The target was spermidine N(1)-acetyltransferase from Actinomycetes: MMHDRRSLAPAAELPLETKRLRLRLHDADDAGWLHELYSRPDVARYLLDEPWTEDVTRDKLAERLARTGLDEDRGALALVIEHEGVAIGDVALWLTDHEHRQGEIGWVLDPAHGGRGLATEAVRAVLTLGFEHYTLHRVTAQMDARNSASAALARRVGFRLEAHHVQDWFSKGEWTDTLIYALLASEYVGAGRSAGTSGPLG

The starting nanobody, numbered sequentially rather than by an antibody scheme, was: QVQLVEYGGGSVQAGGYLRLSCVASGSISRIYLMGWYRQAPGKERELVASITNARFTFYADSVKGRFTISRDNAKNTVYLQMNSLKPEDTAVYYCAASLNVLDGYRYWGQGTQVTVSS

This is the structural model for those sequences.
């Protein structure tokens, strides 16, 4: 019987270690810090959700505990961003089209840890997983157009702005705009690689 | 803005079956995850099952093997087939939708009552 060769690879080796970060799977002890982070209005301002209640936190943690890789029956990878042993946010990569290797990435970082390139470092590590380990063809990122920090991050890691949907989403009592960024495997430049060292001249 | 409407609730005896459906309308191209939650009187709401737009599924342990979630993207409809129903399955069942892995469920239906008598 022919096996579907578009199944993604087994779960990546976790946690991921970067220069300053440890990106690990969720565990049951994450409820407290998730609630503290996501219940804050400044964190939830540009998310599609209201600030999280304890009930929502419990539901979302249950979902995240199951999201351990893009392979076979899981379809999503949800990671905790740890800096110096402290959870400061999260990052997730999930399939939007399994057959054709398309995914979407999202991230939330505690604003108290912003401005230091930590979210960028986390996103790059996850994009490395997506393109190099899971061989994704395309990854998108979506955000409220007012979320200038996330838009700047997307541009820094190489995403192209593909769409700006004007007043396409009603959120928190107002009509909002959506930005959609995309990155193709052919546009992706892996961490630690430079065009001059591995590529031909011209 | 997404609107969700549930159908198919009702009363059955233990061992019976029901099929719930939830029809989504509005700006549905952005829906990543649809699912079913339930809440019995005096209890916390709990996730029952969910399905992504790529058709990856999740089931709570309490329903695994008895309930099946499926999704018809052409009809913007998610279904919950509930077999081998038990009195413990009695609850209001809510359809819910989420736009990504990190956000909570943003859109909820009005709920439909399922009653399983012994």
């Amino acid at each position: 019987m022919m096996h579907d060769r578009r199944s993604l690879a087994p779960a990546a080796e976790l946690p991921l270690e970067t220069k300053r970060l440890r990106l690990r799977l969720h565990d049951a002890d994450d409820a407290g810090w998730l609630h503290e982070l996501y219940s804050r209005p400044d964190v939830a301002r540009y998310l599609l959700d209201e600030p999280w209640t304890e009930d929502v936190t419990r539901d979302k943690l249950a979902e995240r505990l199951a999201r351990t890789g893009l392979d076979e029956d899981r379809g999503a990878l949800a990671l905790v961003i740890e800096h110096e042993g402290v959870a400061i946010g999260d990052v997730a990569l999930w399939l939007t089209d399994h057959e054709h290797r398309q995914g979407e990435i999202g991230w939330v970082l505690d604003p108290a840890h912003g401005g230091r390139g930590l979210a960028t470092e986390a996103v790059r590590a996850v994009l490395t997983l997506g393109f190099e380990h899971y061989t994704l063809h395309r990854v998108t990122a979506q955000m409220d157009a007012r979320n200038s920090a996330s838009a700047a991050l997307a541009r820094r890691v190489g995403f192209r702005l593909e769409a700006h949907h004007v007043q396409d989403w009603f959120s928190k009592g107002e009509w909002t705009d959506t930005l959609i960024y995309a990155l193709l495997a052919s546009e992706y430049v892996g961490a630690g690689r430079s065009a001059g060292t591995s590529g031909p001249l011209g | 803005q997404v609107q969700l409407v549930e159908y198919g609730g009702g009363s059955v005896q233990a061992g019976g079956y029901l099929r719930l459906s939830c029809v989504a309308s509005g700006s549905i191209s952005r829906i990543y995850l649809m699912g079913w939650y339930r809440q019995a009187p005096g209890k916390e709401r709990e996730l029952v099952a969910s399905i992504t737009n790529a058709r990856f599924t999740f089931y709570a342990d309490s329903v695994k093997g008895r309930f099946t979630i499926s999704r018809d993207n052409a009809k913007n409809t998610v279904y919950l087939q509930m077999n081998s129903l038990k009195p413990e399955d009695t609850a209001v069942y809510y359809c819910a939708a989420s736009l990504n892995v990190l956000d909570g469920y943003r859109y909820w239906g009005q709920g439909t009552q399922v009653t399983v008598s012994s």

Every structure, gain and loss described here is a computational estimate, and none was measured.

The first design made the mutation Gly104Phe in the binder's CDR3, where the glycine backbone hydrogen-bonded to the target's Asp49. Following this mutation, the target was predicted to be bound less well than by the starting design. The variant could not be placed with confidence, so its contacts were unknown. A phenyl ring may have been too bulky this close to the target, and the starting design remained the baseline.

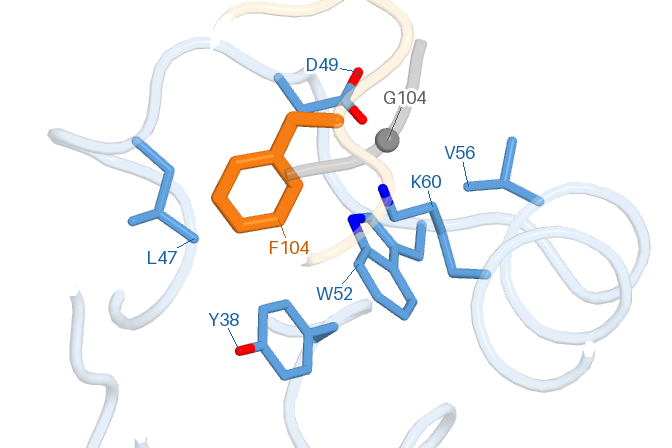
Gly104Phe is laid onto the starting pose near Asp49, Trp52 and Lys60, with the old side chain gray, the new one orange and target residues blue. The close-ups each come from a single predicted structure, whose polar contacts are dashed; the description keeps to bonds found in a majority of the models.

The second design carried Val101Leu in CDR3. The valine lay against the target's Ala92 and Trp94, and its backbone hydrogen-bonded to Lys60. Here the mutation raised predicted binding, and the design became the baseline. Leucine kept Ala92 and Trp94 and also reached Arg67, although the Lys60 bond was absent from this model. The longer nonpolar side chain probably filled the space between the target's strand and Arg67 better.

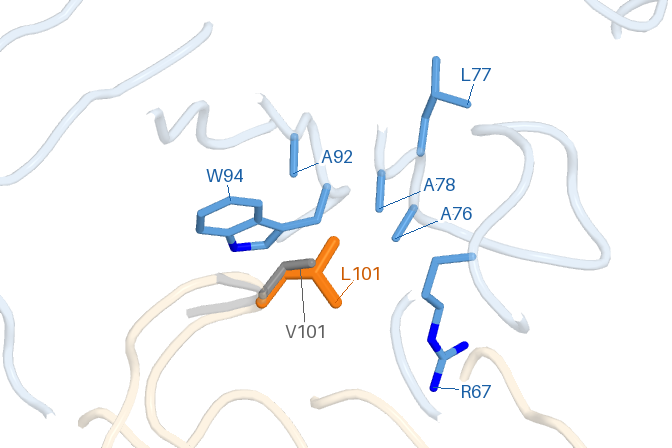
Val101Leu is shown with the target's Arg67, Ala92 and Trp94.

Next, Tyr32Ala in CDR1 was combined with Asp103Gly in CDR3. In the baseline, the tyrosine rested on the target's Trp94 and the aspartate on its Leu47. Computed affinity following the pair turned out higher, and both were carried forward. Ala32 still touched Trp94, while the Gly103 backbone hydrogen-bonded to Lys60. Elsewhere, the binder's Val2 met Trp169, and its Arg45 lost a salt bridge to Asp59. Removing a carboxylate near the target's acidic Asp49 may have helped, but neither mutation was tested alone.

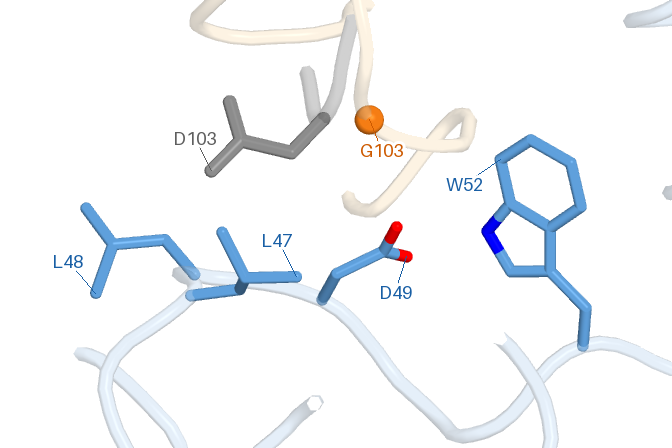
Asp103Gly is shown beside the target's Leu47, Leu48 and Asp49.

Leu101His then replaced a leucine that, in the new baseline, touched the target's Arg67 and Trp94 and made a backbone hydrogen bond to Lys60. Given this mutation, the variant was expected to fall far short of the baseline in binding, and it was dropped. Histidine stayed against Arg67 and Trp94 and formed hydrogen bonds with them, but the binder's Ala32 and Asn100 came away from Trp94, and its Ala54 from Leu95. The polar ring seemed to unsettle the surrounding packing by more than its hydrogen bonds repaid.

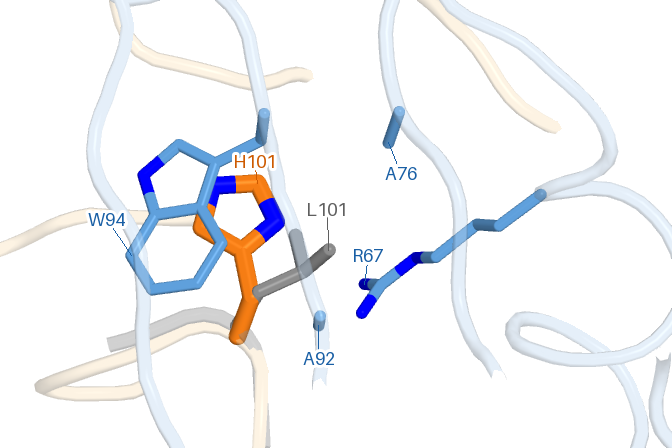
Leu101His is shown among the target's Arg67, Ala76, Ala92 and Trp94.

Another design paired Phe58Arg in CDR2 with Leu101Trp. The phenylalanine lay along the target's helix at Ala62, Glu63 and Ala66, and the leucine sat against Arg67 and Trp94. The predicted consequence for complex formation was a loss, so the baseline stood. Arg58 formed a salt bridge with Glu63, but gave up Ala62 and brought its positive charge near Arg67. Trp101 added the target's Ala76, while the binder's Ala32 lost Trp94. Charge repulsion, crowding or both could have been responsible.

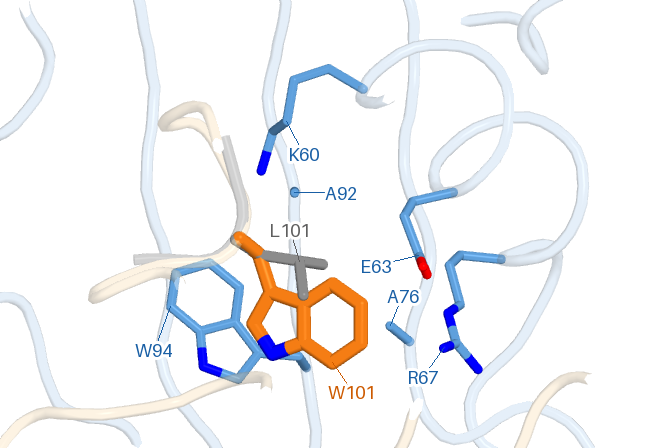
Leu101Trp is shown with the target's Lys60, Arg67, Ala76 and Trp94.

Leu102Trp altered the neighboring CDR3 residue, which nestled against the target's strand residues Ala92, Gly106 and Trp107 and hydrogen-bonded through its backbone to Arg64. Following this mutation, the target was predicted to be bound much more weakly than by the baseline, and leucine was retained. Tryptophan lost Gly106, Trp107 and the backbone bond, lying instead against Arg64, Ala78, Ala92 and Trp94. The indole was probably too large for the spot that leucine occupied.

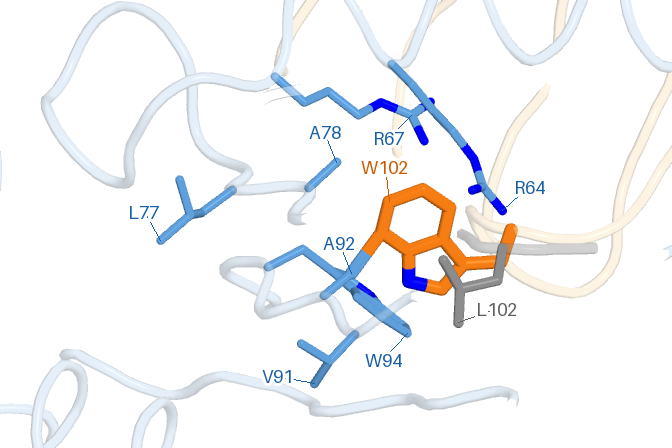
Leu102Trp is shown among the target's Arg64, Ala78, Ala92 and Trp94.

Leu102Trp appeared again alongside Leu101Gln, so this design replaced both the leucine on the target's Arg67 and Trp94 and the one on Ala92, Gly106 and Trp107. Here the mutations lowered modelled binding, and neither was kept. Gln101 touched only Trp94, while Trp102 again missed Gly106 and Trp107 and now extended to Arg67. The loss was milder than with Leu102Trp alone, perhaps because the flexible glutamine yielded room to the indole.

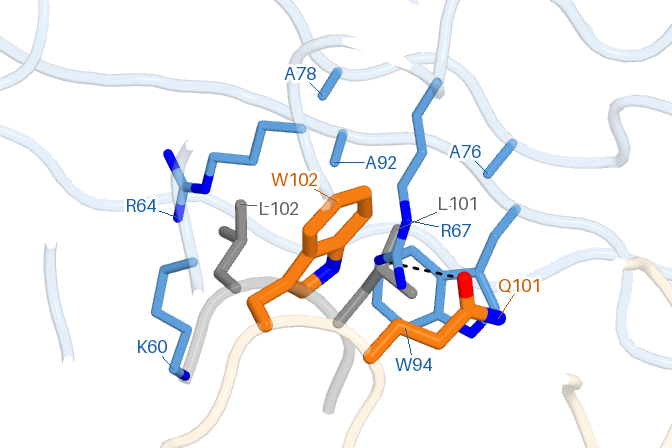
Leu101Gln and Leu102Trp are shown with the target's Arg64, Arg67, Ala92 and Trp94.

Leu99Lys and Gly103Asn were then made together in CDR3. The leucine touched the target's Leu48 and Trp169, and the glycine offered its backbone bond to Lys60. Predicted affinity following these mutations came out lower, leaving the baseline unchanged. Lys99 kept Trp169 and traded Leu48 for a salt bridge with Asp168. Asn103 kept the Lys60 bond and touched Leu48, while the binder's Val2 left Trp169. The cost may have come from stripping water off polar groups beside a nonpolar patch, though the two effects could not be separated.

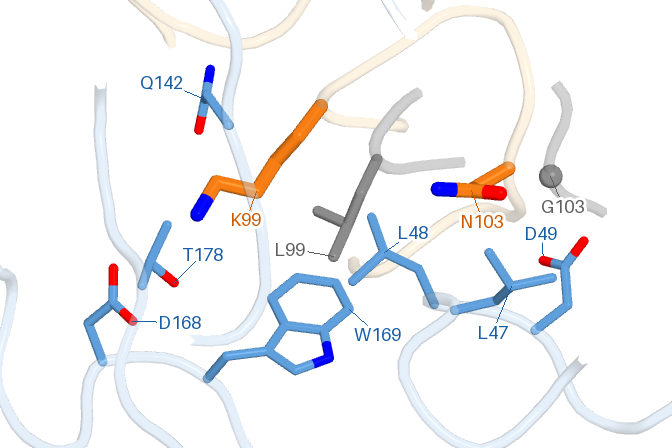
Leu99Lys and Gly103Asn are shown near the target's Leu48, Asp168 and Trp169.

The next design joined Ala54Phe in CDR2 to Gly103Gln. The alanine sat against the target's Leu95 and Thr96, and the glycine was bonded to Lys60. Given these mutations, the variant was expected to bind far more weakly than the baseline, and it was set aside. Both larger side chains found extra partners, Phe54 reaching Asp97 and His98, and Gln103 reaching Leu47, Leu48 and Asp49. The binder's Phe56 lost Glu72, but the contacts did not explain so large a drop.

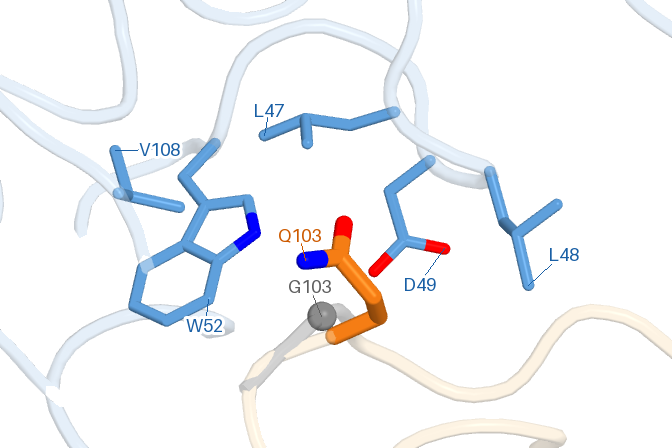
Gly103Gln is shown beside the target's Leu47, Leu48 and Asp49.

Asn100Ser and Gly104Ala followed, both in CDR3. The asparagine lay on the target's Trp94, and the glycine backbone bonded to Asp49. The computed effect on complex formation was a gain, and this design became the baseline. Ser100 stayed on Trp94, while Ala104 kept the Asp49 bond and added contact with Trp52. The binder's Leu101 also reached Ala76. A methyl group plausibly fitted at position 104 where a phenyl ring had not, although the serine may have contributed too.

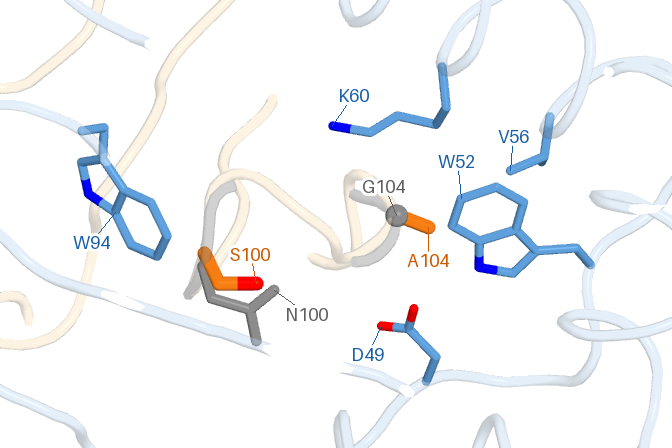
Asn100Ser and Gly104Ala are shown with the target's Asp49, Trp52 and Trp94.

Leu33Ala in CDR1 was then combined with Arg106Gln and Tyr107Lys in CDR3. The leucine only grazed the target's Lys60, Glu63 and Arg67. The arginine touched Asp49, hydrogen-bonded to the Leu48 backbone and formed a salt bridge with Glu50, while the tyrosine lay against Trp169 and hydrogen-bonded to it. Following these mutations, the target was predicted to be bound better than by the baseline, and all three were adopted. Ala33 had no lasting contact, Gln106 hydrogen-bonded to Asp49, and Lys107 rested on Trp169. The backbone bond of the binder's Leu101 moved from Lys60 to Arg67. With a salt bridge gone, the contacts gave no clear reason for the gain, though smaller side chains may have let the loops settle.

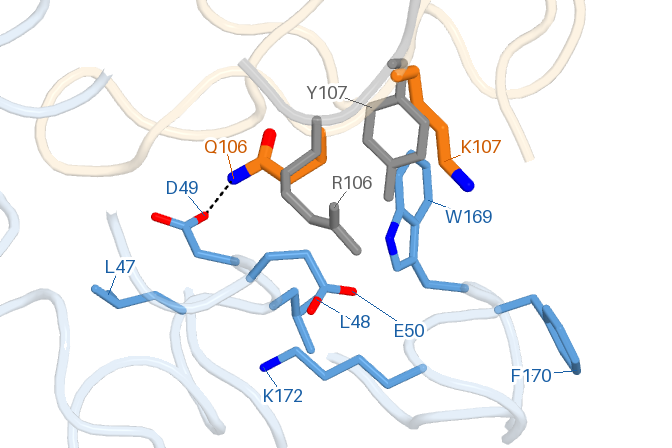
Arg106Gln and Tyr107Lys are shown near the target's Asp49, Glu50 and Trp169.

A further design carried Arg30Val in CDR1, Ser50Lys in CDR2 and Ser100Val in CDR3. Arg30 made a salt bridge with the target's Asp168 and hydrogen bonds to Gln142 and Thr178. Ser50 hydrogen-bonded to Glu63, and Ser100 touched Trp94. Here the mutations sharply lowered predicted binding, and the baseline was kept. No reliable model of the complex emerged. Valine could not have reproduced the arginine's polar bonds, which made it a reasonable suspect, but a long lysine at position 50 or a branched residue at 100 could also have been at fault.

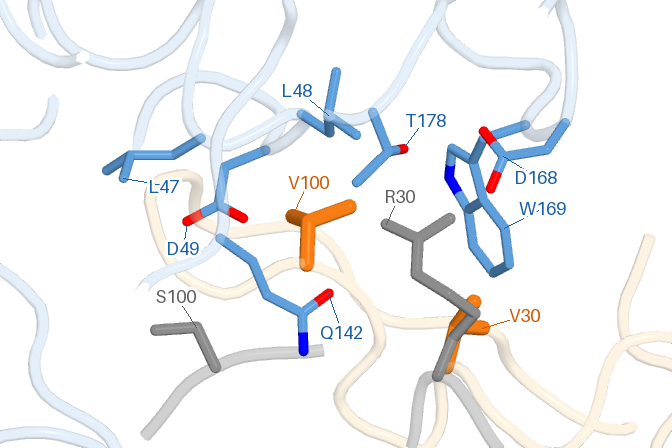
Arg30Val and Ser100Val are laid onto the baseline pose, with target residues including Gln142, Asp168 and Thr178.

Phe56Ile and Phe58Ile replaced two CDR2 rings. Phe56 spread across the target's Asp73, Arg74, Gly75, Leu95 and His98, and Phe58 covered Ala62, Glu63 and Ala66. Modelled affinity following the pair turned out much lower, and both phenylalanines stayed. Ile56 held only Arg74 and Gly75, while Ile58 touched Ala66 and Arg67. The binder's Ser50 lost its bond to Glu63 and its Leu47 left Asp59, although its Tyr37 picked up both target residues. Branched side chains apparently could not cover these surfaces as flat rings did.

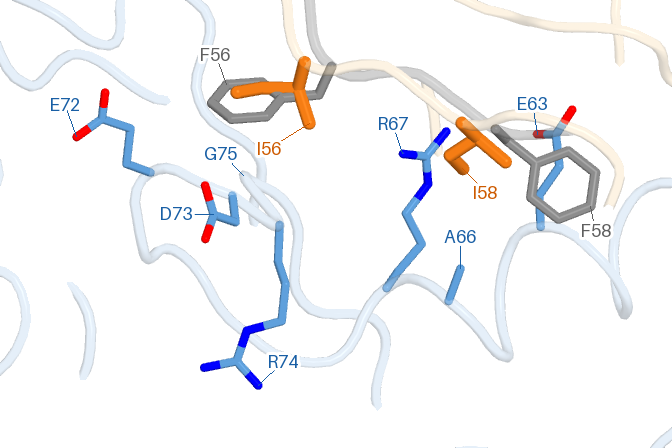
Phe56Ile and Phe58Ile are shown with the target's Glu63, Ala66, Arg74 and Gly75.

Ala54Arg was paired with Leu102Ile. The alanine touched the target's Leu95 and Thr96, and the leucine occupied its place on Ala92, Gly106 and Trp107. Given these mutations, the variant was expected to fall short of the baseline, and it was not carried forward. Ile102 preserved the leucine's contacts and added Asp90 and Val91. Arg54 reached His98 and hydrogen-bonded to the Asp97 backbone, but the binder's Phe56 lost Leu95 and His98. The arginine may have displaced that ring, though a penalty from isoleucine's different branching could not be excluded.

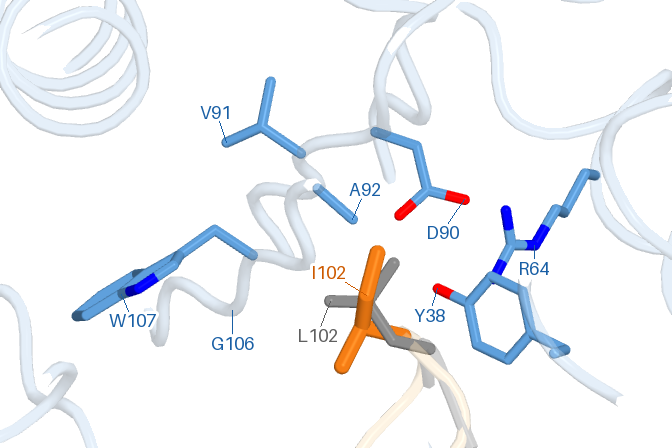
Leu102Ile is shown among the target's Asp90, Ala92, Gly106 and Trp107.

Phe56Asn, Leu102Arg and Gln106Tyr were made together. They replaced the ring spanning the target's Asp73 to Gly75, Leu95 and His98, the leucine on Ala92, Gly106 and Trp107, and the glutamine bonded to Asp49. The predicted result for complex formation was a large loss, so the baseline held. The variant's position on the target was too uncertain to assign contacts. Putting polar or charged groups at two nonpolar anchors was a likely cause, but no single mutation could be blamed.

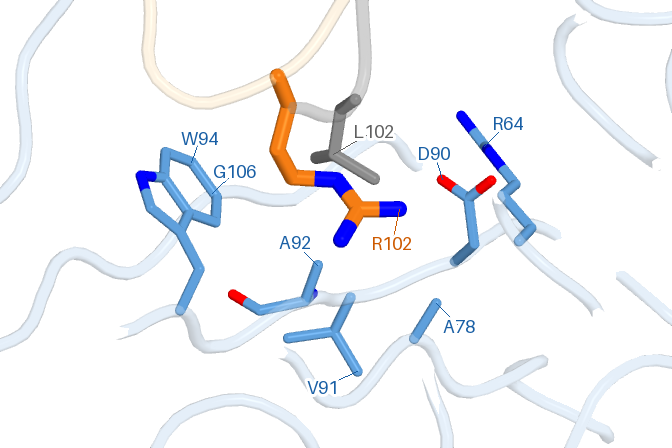
Leu102Arg is laid onto the baseline pose near the target's Arg64, Asp90, Ala92 and Gly106.

The best design overall carried Tyr32Ala, Leu33Ala, Asn100Ser, Val101Leu, Asp103Gly, Gly104Ala, Arg106Gln and Tyr107Lys. It was predicted to bind far better than the starting nanobody, with a confidently modelled interface, and its sequence was: QVQLVEYGGGSVQAGGYLRLSCVASGSISRIAAMGWYRQAPGKERELVASITNARFTFYADSVKGRFTISRDNAKNTVYLQMNSLKPEDTAVYYCAASLSLLGAYQKWGQGTQVTVSS

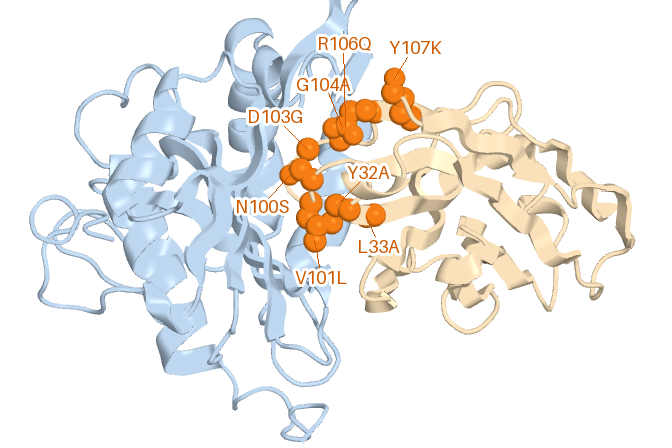
The whole final complex is shown with the target pale blue, the binder pale orange and the side chains that differ from the start as orange spheres.

The predictions favored a binder with two medium-sized nonpolar side chains at the center of CDR3: Leu101 against the target's Arg67 and Trp94, and Leu102 against Ala92, Gly106 and Trp107. Single mutations supported both, since leucine outperformed valine and histidine at 101 and tryptophan at 102. Around them, small residues were preferred, with Ser100 on Trp94, Gly103 bonded to Lys60, and Ala104 at Asp49 and Trp52.

The remaining preferences rested on combined mutations and were less certain. In CDR2, the predictions favored flat rings at 56 and 58, over the target's Asp73 to Gly75 loop and its Ala62 to Ala66 helix, with a small Ala54 beside Leu95 and Ser50 bonded to Glu63. They also favored keeping Arg30 paired with Asp168 and Leu99 on Trp169, and they accepted alanines at 32 and 33, Gln106 at Asp49 and Lys107 on Trp169. They argued against bulk at 54 and 102 to 104, and against charges at the nonpolar anchors. Extra contacts and new salt bridges repeatedly accompanied weaker predicted binding, so they were a poor guide when the surrounding packing was disturbed.